# Fitting a minibinder to a Bradyrhizobium transcriptional regulator

The surface covered by the starting binder runs along a helical stretch of the target, with exposed leucines and aromatic rings, and onto neighbouring strands and loops dotted with arginines. The target is a transcriptional regulator from an unclassified Bradyrhizobium, possibly just one domain of it.

Target sequence: LYRHFPTREDLFEAVYRREVEQLSELAEHLRSAKDPALRRARICYDHLAGDLGVQMLDSLRERNLVRQKKQDIELTAEGERFLAKHLQISPDMLSHPRRPVCKACLDWSERRHHLAGTLGAAMMQRFAELKWAARDATPGSRVVNFTRTGEKQFAALFGNGKD

The starting design, an 86-residue minibinder with three helices: QSEEELKYKEKLKKAYEKAMKYLKEGDPIDFMDFYNEFKHRALYNFGISDEDFDDFEDIELDEEEEKELFEGIAKQMKKILEKILN

The two are predicted to dock like this:
């Protein structure tokens, strides 16, 4: 990585400029999460947050697809099979040198947690690829919109079964 | 040190200040969304150590305790931002 950045300015351009601009864009487009759409489903970095994000992690825990110790979350063997079968997510897609597979991320609107880590990102990406969900087209919006098919499929996978 | 580098450092500092001004009068949920985004980028794109971020409980807090928590988080973010920009 460093072999292609012979000066400090080259490194700044390749890494820091993009990240600075993305944080600046978020700060300029903050919007109240009191909006029902934001509370229902929104993007947090690269994973699903809001009511549906919390519901998803709660479902994974309740069904023993992940195992949680405080803030440490581990994917179980049953979880691996579930993800491969239903979302076509395999373990090798989740490897990253610095990012854990599963991590709990605090969702202040719910005072609970939603799923982060490479798995959280991979699931959000799969929802988009399957046309279940898409980030709202409004520039700067954090809203995630589910399609009618996506709502049905998400509920089938992560619903509590009582409703 | 370069003029371009100083421009981007100033842009980020201004964006941070704008976010804090909004969050002072806005919804705490927006503050926590910004914090989570900031933390993820610091860890995974800037190589900041997880040990540089304090853990905190998500237990019930009254308004004064919540304000103190957010002030502490804001101070931590500012410290981490200085690491990112230096």
């Amino acid at each position: 990585l460093y072999r292609h950045f012979p000066t400090r300015e080259d490194l700044f351009e390749a890494v820091y400029r993009r990240e600075v601009e993305q944080l600046s864009e978020l700060a300029e487009h903050l919007r109240s999460a009191k909006d029902p759409a934001l509370r229902r489903a929104r993007i947090c970095y690269d994973h699903l947050a809001g009511d549906l994000g919390v519901q998803m992690l709660d479902s994974l825990r309740e069904r023993n697809l992940v195992r949680q110790k405080k803030q440490d979350i581990e994917l179980t063997a049953e979880g691996e099979r579930f993800l491969a079968k239903h979302l076509q997510i395999s373990p090798d897609m989740l490897s990253h040198p610095r990012r854990p597979v599963c991590k709990a991320c605090l969702d202040w609107s719910e005072r609970r947690h939603h799923l982060a880590g490479t798995l959280g990102a991979a699931m959000m990406q799969r929802f988009a690829e399957l046309k279940w969900a898409a980030r709202d087209a409004t520039p700067g919006s954090r809203v995630v919109n589910f399609t009618r098919t996506g709502e049905k499929q998400f509920a089938a996978l992560f619903g509590n079964g009582k409703d | 040190q370069s003029e371009e580098e100083l421009k981007y450092k100033e842009k980020l500092k201004k964006a941070y200040e704008k976010a804090m001004k909004y969050l002072k009068e806005g919804d705490p949920i927006d503050f926590m969304d910004f914090y989570n985004e900031f933390k993820h980028r610091a860890l995974y794109n800037f190589g900041i150590s997880d040990e540089d971020f304090d853990d905190f409980e998500d237990i019930e807090l009254d308004e004064e305790e919540e304000k103190e928590l957010f002030e502490g988080i804001a101070k931590q973010m500012k410290k981490i931002l200085e690491k990112i920009l230096n």

All structures and outcomes here come from computed predictions, and no affinity has been measured. Each step mutates the binder and is compared with the current lead, initially the starting design.

## Step 1: D33A

Binder Asp33, in helix 2, forms salt bridges with the target's Arg42 and Arg142. What happens with alanine there?

The predicted loss is large, and the model cannot place the variant confidently. The carboxylate probably anchors the binder at these arginines, which a methyl group cannot do.

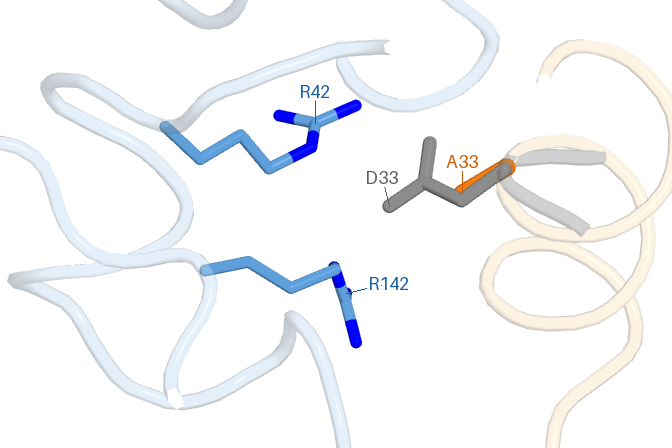
D33A overlaid on the lead's pose, with the old side chain gray, the new one orange, and target Arg42 and Arg142 blue. These views use one predicted model apiece and draw its polar contacts as dashes; only those that persist from model to model count as bonds in the text.

## Step 2: A19F and N86Y

Binder Ala19 in helix 1 grazes target Leu30, and the terminal Asn86 grazes target Arg8. How do two aromatic rings fare?

By the model, this variant is far less likely to bind, and its pose is uncertain. Phenylalanine may crowd the helix, though neither mutation is tested alone.

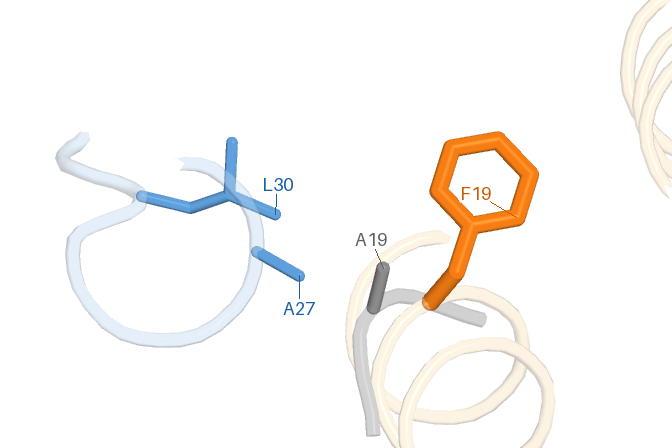
A19F overlaid on the lead's pose, beside target Ala27 and Leu30.

## Step 3: E5S and E37Q

Binder Glu5 in helix 1 pairs with target Arg8 and rests on Phe12. Binder Glu37 in helix 2 contacts target Leu23, Leu26 and Tyr45, hydrogen-bonding to the tyrosine's backbone. What follows from neutralizing both?

Predicted affinity decreases. Ser5 only brushes target Glu13 and Tyr16, while Gln37 keeps Leu26 and Tyr45 but loses the hydrogen bond. Either missing polar link could be responsible.

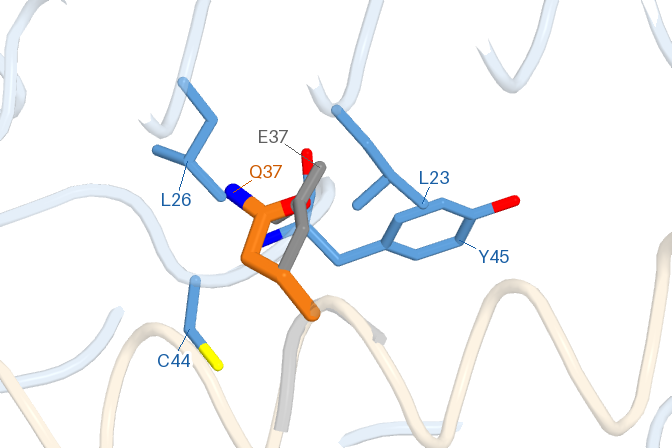
E37Q with target Leu23, Leu26 and Tyr45.

## Step 4: L12E

Binder Leu12 in helix 1 lies against target Val20 and Leu23. What does glutamate do here?

It brings a large predicted loss, with no reliable pose. Burying a charge against hydrocarbon side chains probably costs hydration without offering a partner in return.

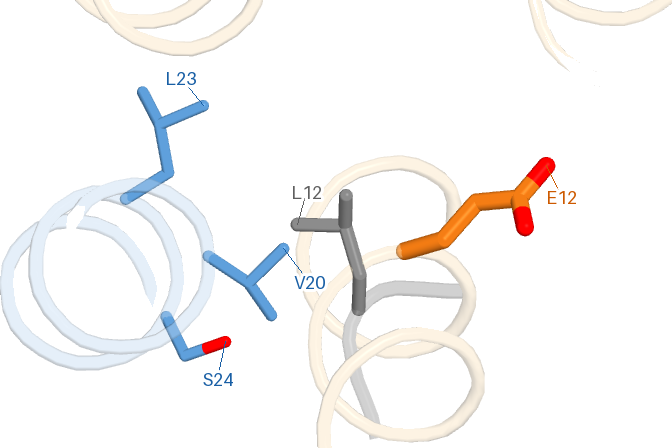
L12E overlaid on the lead's pose, near target Val20 and Leu23.

## Step 5: F38M and F46N

Binder Phe38 meets target Leu23, and binder Phe46 meets target Tyr16 and Glu19. How does helix 2 fare without these rings?

Predicted affinity falls steeply, and no arrangement is convincing. Flexible methionine and small, polar asparagine may cover this surface poorly, but their effects cannot be separated.

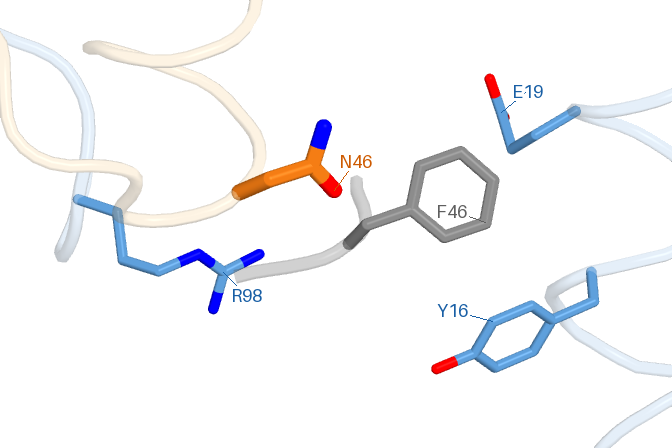
F46N overlaid on the lead's pose, with target Tyr16, Glu19 and Arg98.

## Step 6: L23F and E37I

Binder Leu23 in helix 1 has no lasting target contact, while Glu37 holds the backbone of target Tyr45. What comes of phenylalanine and isoleucine?

The model finds binding much less likely and settles on no pose. Isoleucine's side chain cannot hydrogen-bond, and phenylalanine might disturb the binder's own packing.

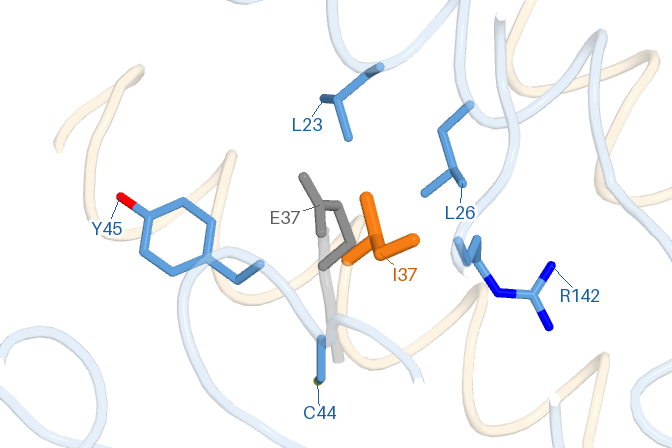
E37I overlaid on the lead's pose, near target Leu23, Leu26 and Tyr45.

## Step 7: A15Q and I29Y

Binder Ala15 in helix 1 sits against target Ser24, and Ile29 in helix 2 touches target Ala33, Trp108 and Ser109. What if both grow?

The outcome is a large predicted loss and a doubtful placement. Either larger side chain could push the surfaces apart.

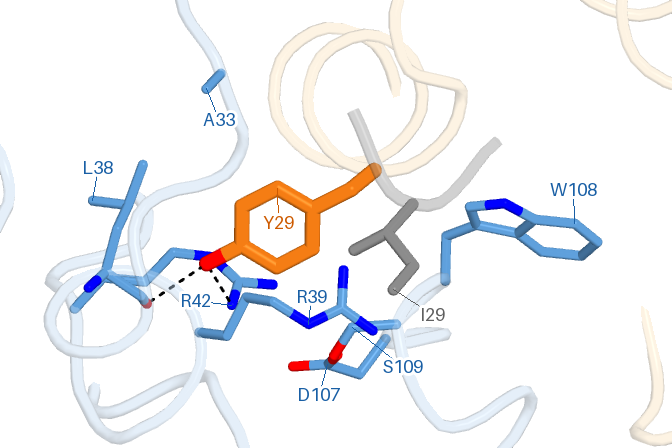
I29Y among target Ala33, Trp108 and Ser109.

## Step 8: E37L and R41G

Binder Glu37 and Arg41 both contact target Leu23 and Tyr45, and Arg41 also makes polar links to target Glu19 and Gln22. How do leucine and glycine compare?

Predicted affinity drops sharply, leaving the pose unresolved. Neither can supply the old side-chain hydrogen bonds, and glycine may also loosen helix 2.

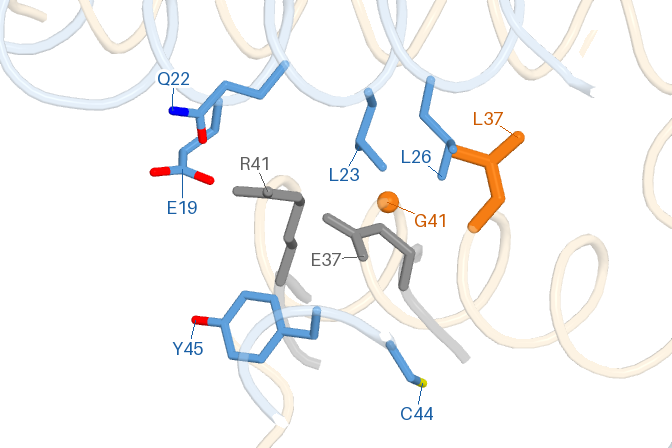
E37L and R41G overlaid on the lead's pose, with target Glu19, Gln22 and Tyr45.

## Step 9: D30W and D55R

Binder Asp30 in helix 2 touches target Arg31, hydrogen-bonds to the Ser32 backbone and pairs with Arg142. Binder Asp55, in a loop, skims target Gln71. What do tryptophan and arginine bring?

They bring a large predicted loss, without a trustworthy pose. Tryptophan may be too bulky, or the added positive charge may suit this arginine-rich target badly.

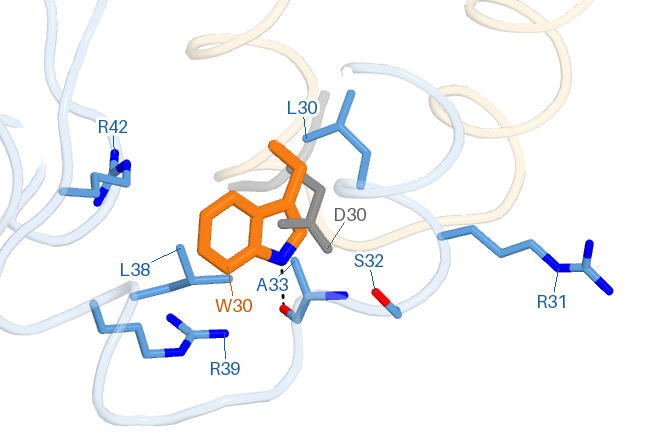
D30W near target Arg31, Ser32 and Arg42.

## Step 10: D30M and H40Q

Binder Asp30 has its links to target Ser32 and Arg142, and His40, also in helix 2, rests on target Tyr45 and His47. What do methionine and glutamine bring?

They bring a predicted gain, and this variant becomes the current lead. The pose shifts: Met30 lies against target Leu38 and Arg142, while Gln40 keeps Tyr45 and hydrogen-bonds to Arg99. Binder Phe34 and Glu37 now engage Arg142, and Glu5 and Tyr8 leave target Phe12. The rearranged fit may matter more than either mutation's own contacts.

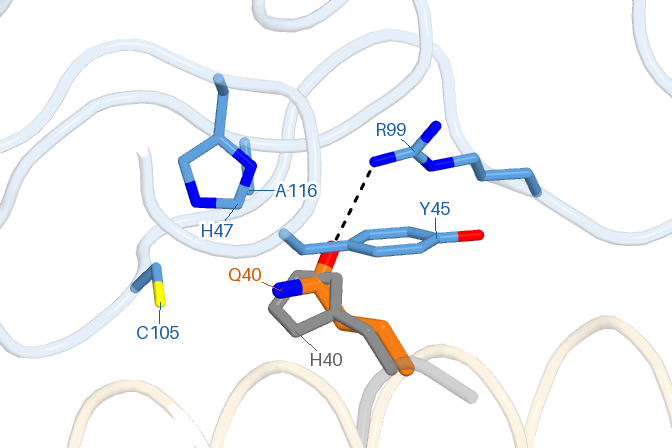
H40Q with target Tyr45, His47 and Arg99.

## Step 11: F34Y and D50E

Binder Phe34 in helix 2 leans on target Arg142, and loop residue Asp50 pairs with target Lys103. What is the effect of lengthening both?

Predicted affinity increases, so both mutations join the current lead. Tyr34 adds a hydrogen bond to Arg142 and Glu50 keeps the salt bridge, although binder Asn36 loses its bond to the target's Leu106 backbone. The new hydroxyl is a plausible cause, but it is not isolated.

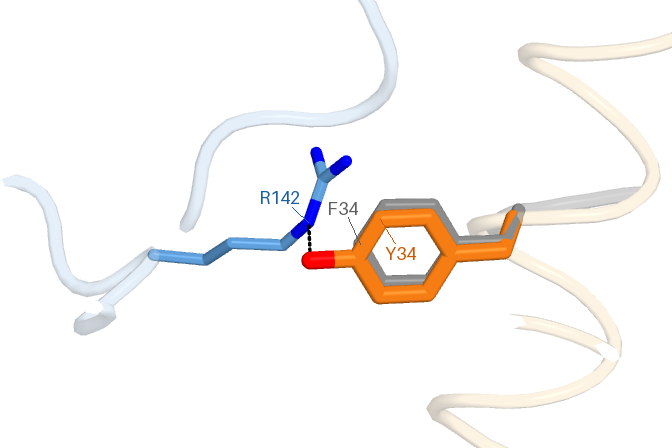
F34Y beside target Arg142.

## Step 12: E25S and I59L

Binder Glu25 in helix 1 hydrogen-bonds to target His29, and loop residue Ile59 just reaches target Arg111. How do serine and leucine perform?

Predicted affinity is about the same, and the current lead stays. Ser25 lets go of the target, while Leu59 contacts Leu106 and Arg111 and binder Asn36 regains its hydrogen bond. These changes may offset one another.

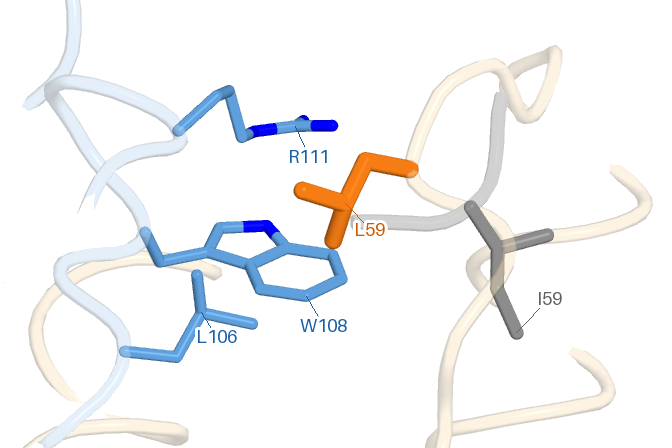
I59L with target Leu106, Trp108 and Arg111.

## Step 13: F56I

Binder Phe56, in a loop, rests against target Leu106. What changes with isoleucine?

The design is more likely to bind, by the model, and becomes the current lead. Ile56 still meets Leu106, binder Ile59 reaches target Trp108, and Asn36 recovers its bond to the Leu106 backbone. The smaller side chain may let the loop settle closer.

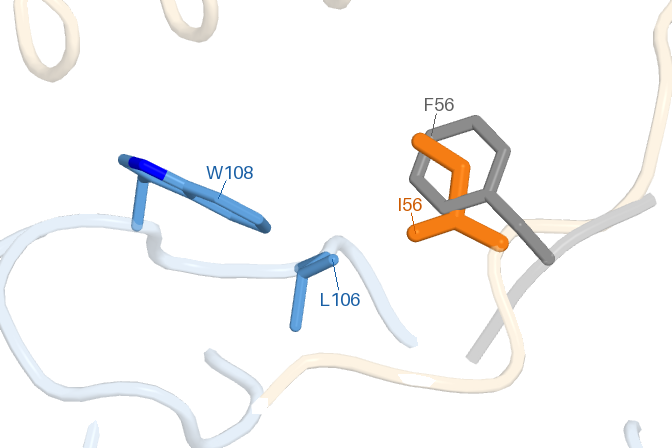
F56I near target Leu106 and Trp108.

## Step 14: E25K and Y34S

In the current lead, binder Glu25 has no persistent target contact, while Tyr34 lies on target Arg142 and hydrogen-bonds to it. What do lysine and serine do?

The result is a predicted loss. Binder Lys25 touches the target's Glu25, but Ser34 scarcely reaches Arg142, and binder Lys18 comes close to that like charge. Losing tyrosine's reach and ring is a likely contributor.

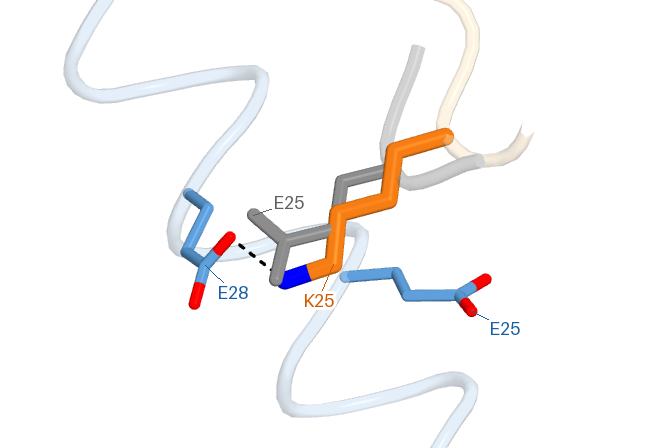
E25K facing target Glu25 and Glu28.

## Step 15: Q40V

Binder Gln40 contacts target Tyr45 and hydrogen-bonds to Arg99. How does valine compare?

Predicted affinity decreases, and the current lead stands. Val40 keeps Tyr45 but loses the bond to Arg99, suggesting that packing alone cannot replace the amide.

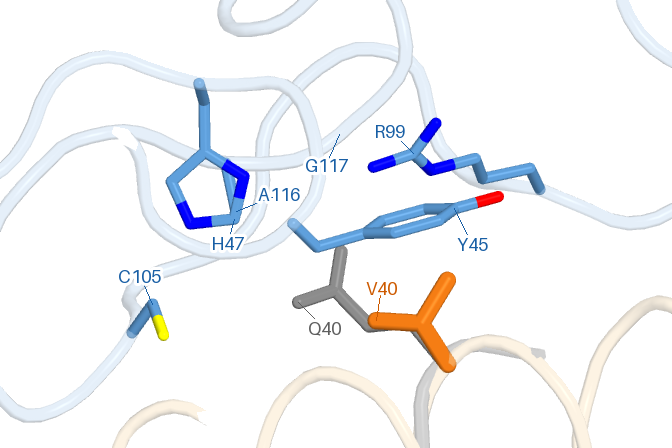
Q40V with target Tyr45, His47 and Arg99.

## What this target wants from a binder

The best design comes from step 13 and carries D30M, F34Y, H40Q, D50E and F56I. It shows a large predicted gain over the start, with a confidently modelled interface.

Final sequence: QSEEELKYKEKLKKAYEKAMKYLKEGDPIMFMDYYNEFKQRALYNFGISEEDFDDIEDIELDEEEEKELFEGIAKQMKKILEKILN

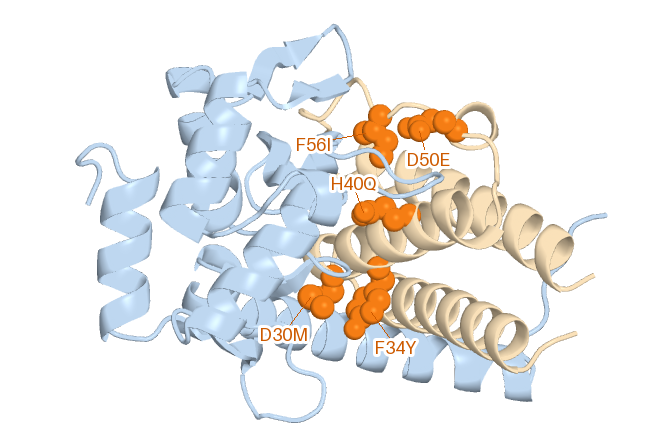
The final complex, with the target pale blue, the binder pale orange and the mutated side chains as orange spheres.

The predictions favor a helix 2 that meets the target's arginines with acidic and hydrogen-bonding side chains. Binder Asp33 pairs with Arg42, Glu37 and Tyr34 engage Arg142, and Gln40 reaches Arg99. Single mutations support Asp33 (in the starting pose) and Gln40, while the evidence for Met30, Tyr34, Glu37 and Glu50 comes from pairs.

The favored design also surrounds target Leu106 and Trp108 with nonpolar groups, including binder Met32, Ile56, Ile59 and Phe70, and isoleucine is preferred to phenylalanine at 56. Binder Tyr44 covers target Arg98 to Pro100, and Glu50 and Glu66 pair with target Lys103 and Arg111.

The predictions argue against removing the charge at binder position 33 or the amide at 40. They also disfavor glutamate at 12, although that test precedes the pose shift. More tentatively, they discourage bulky rings at 19, 29 or 30 and a short side chain at 34.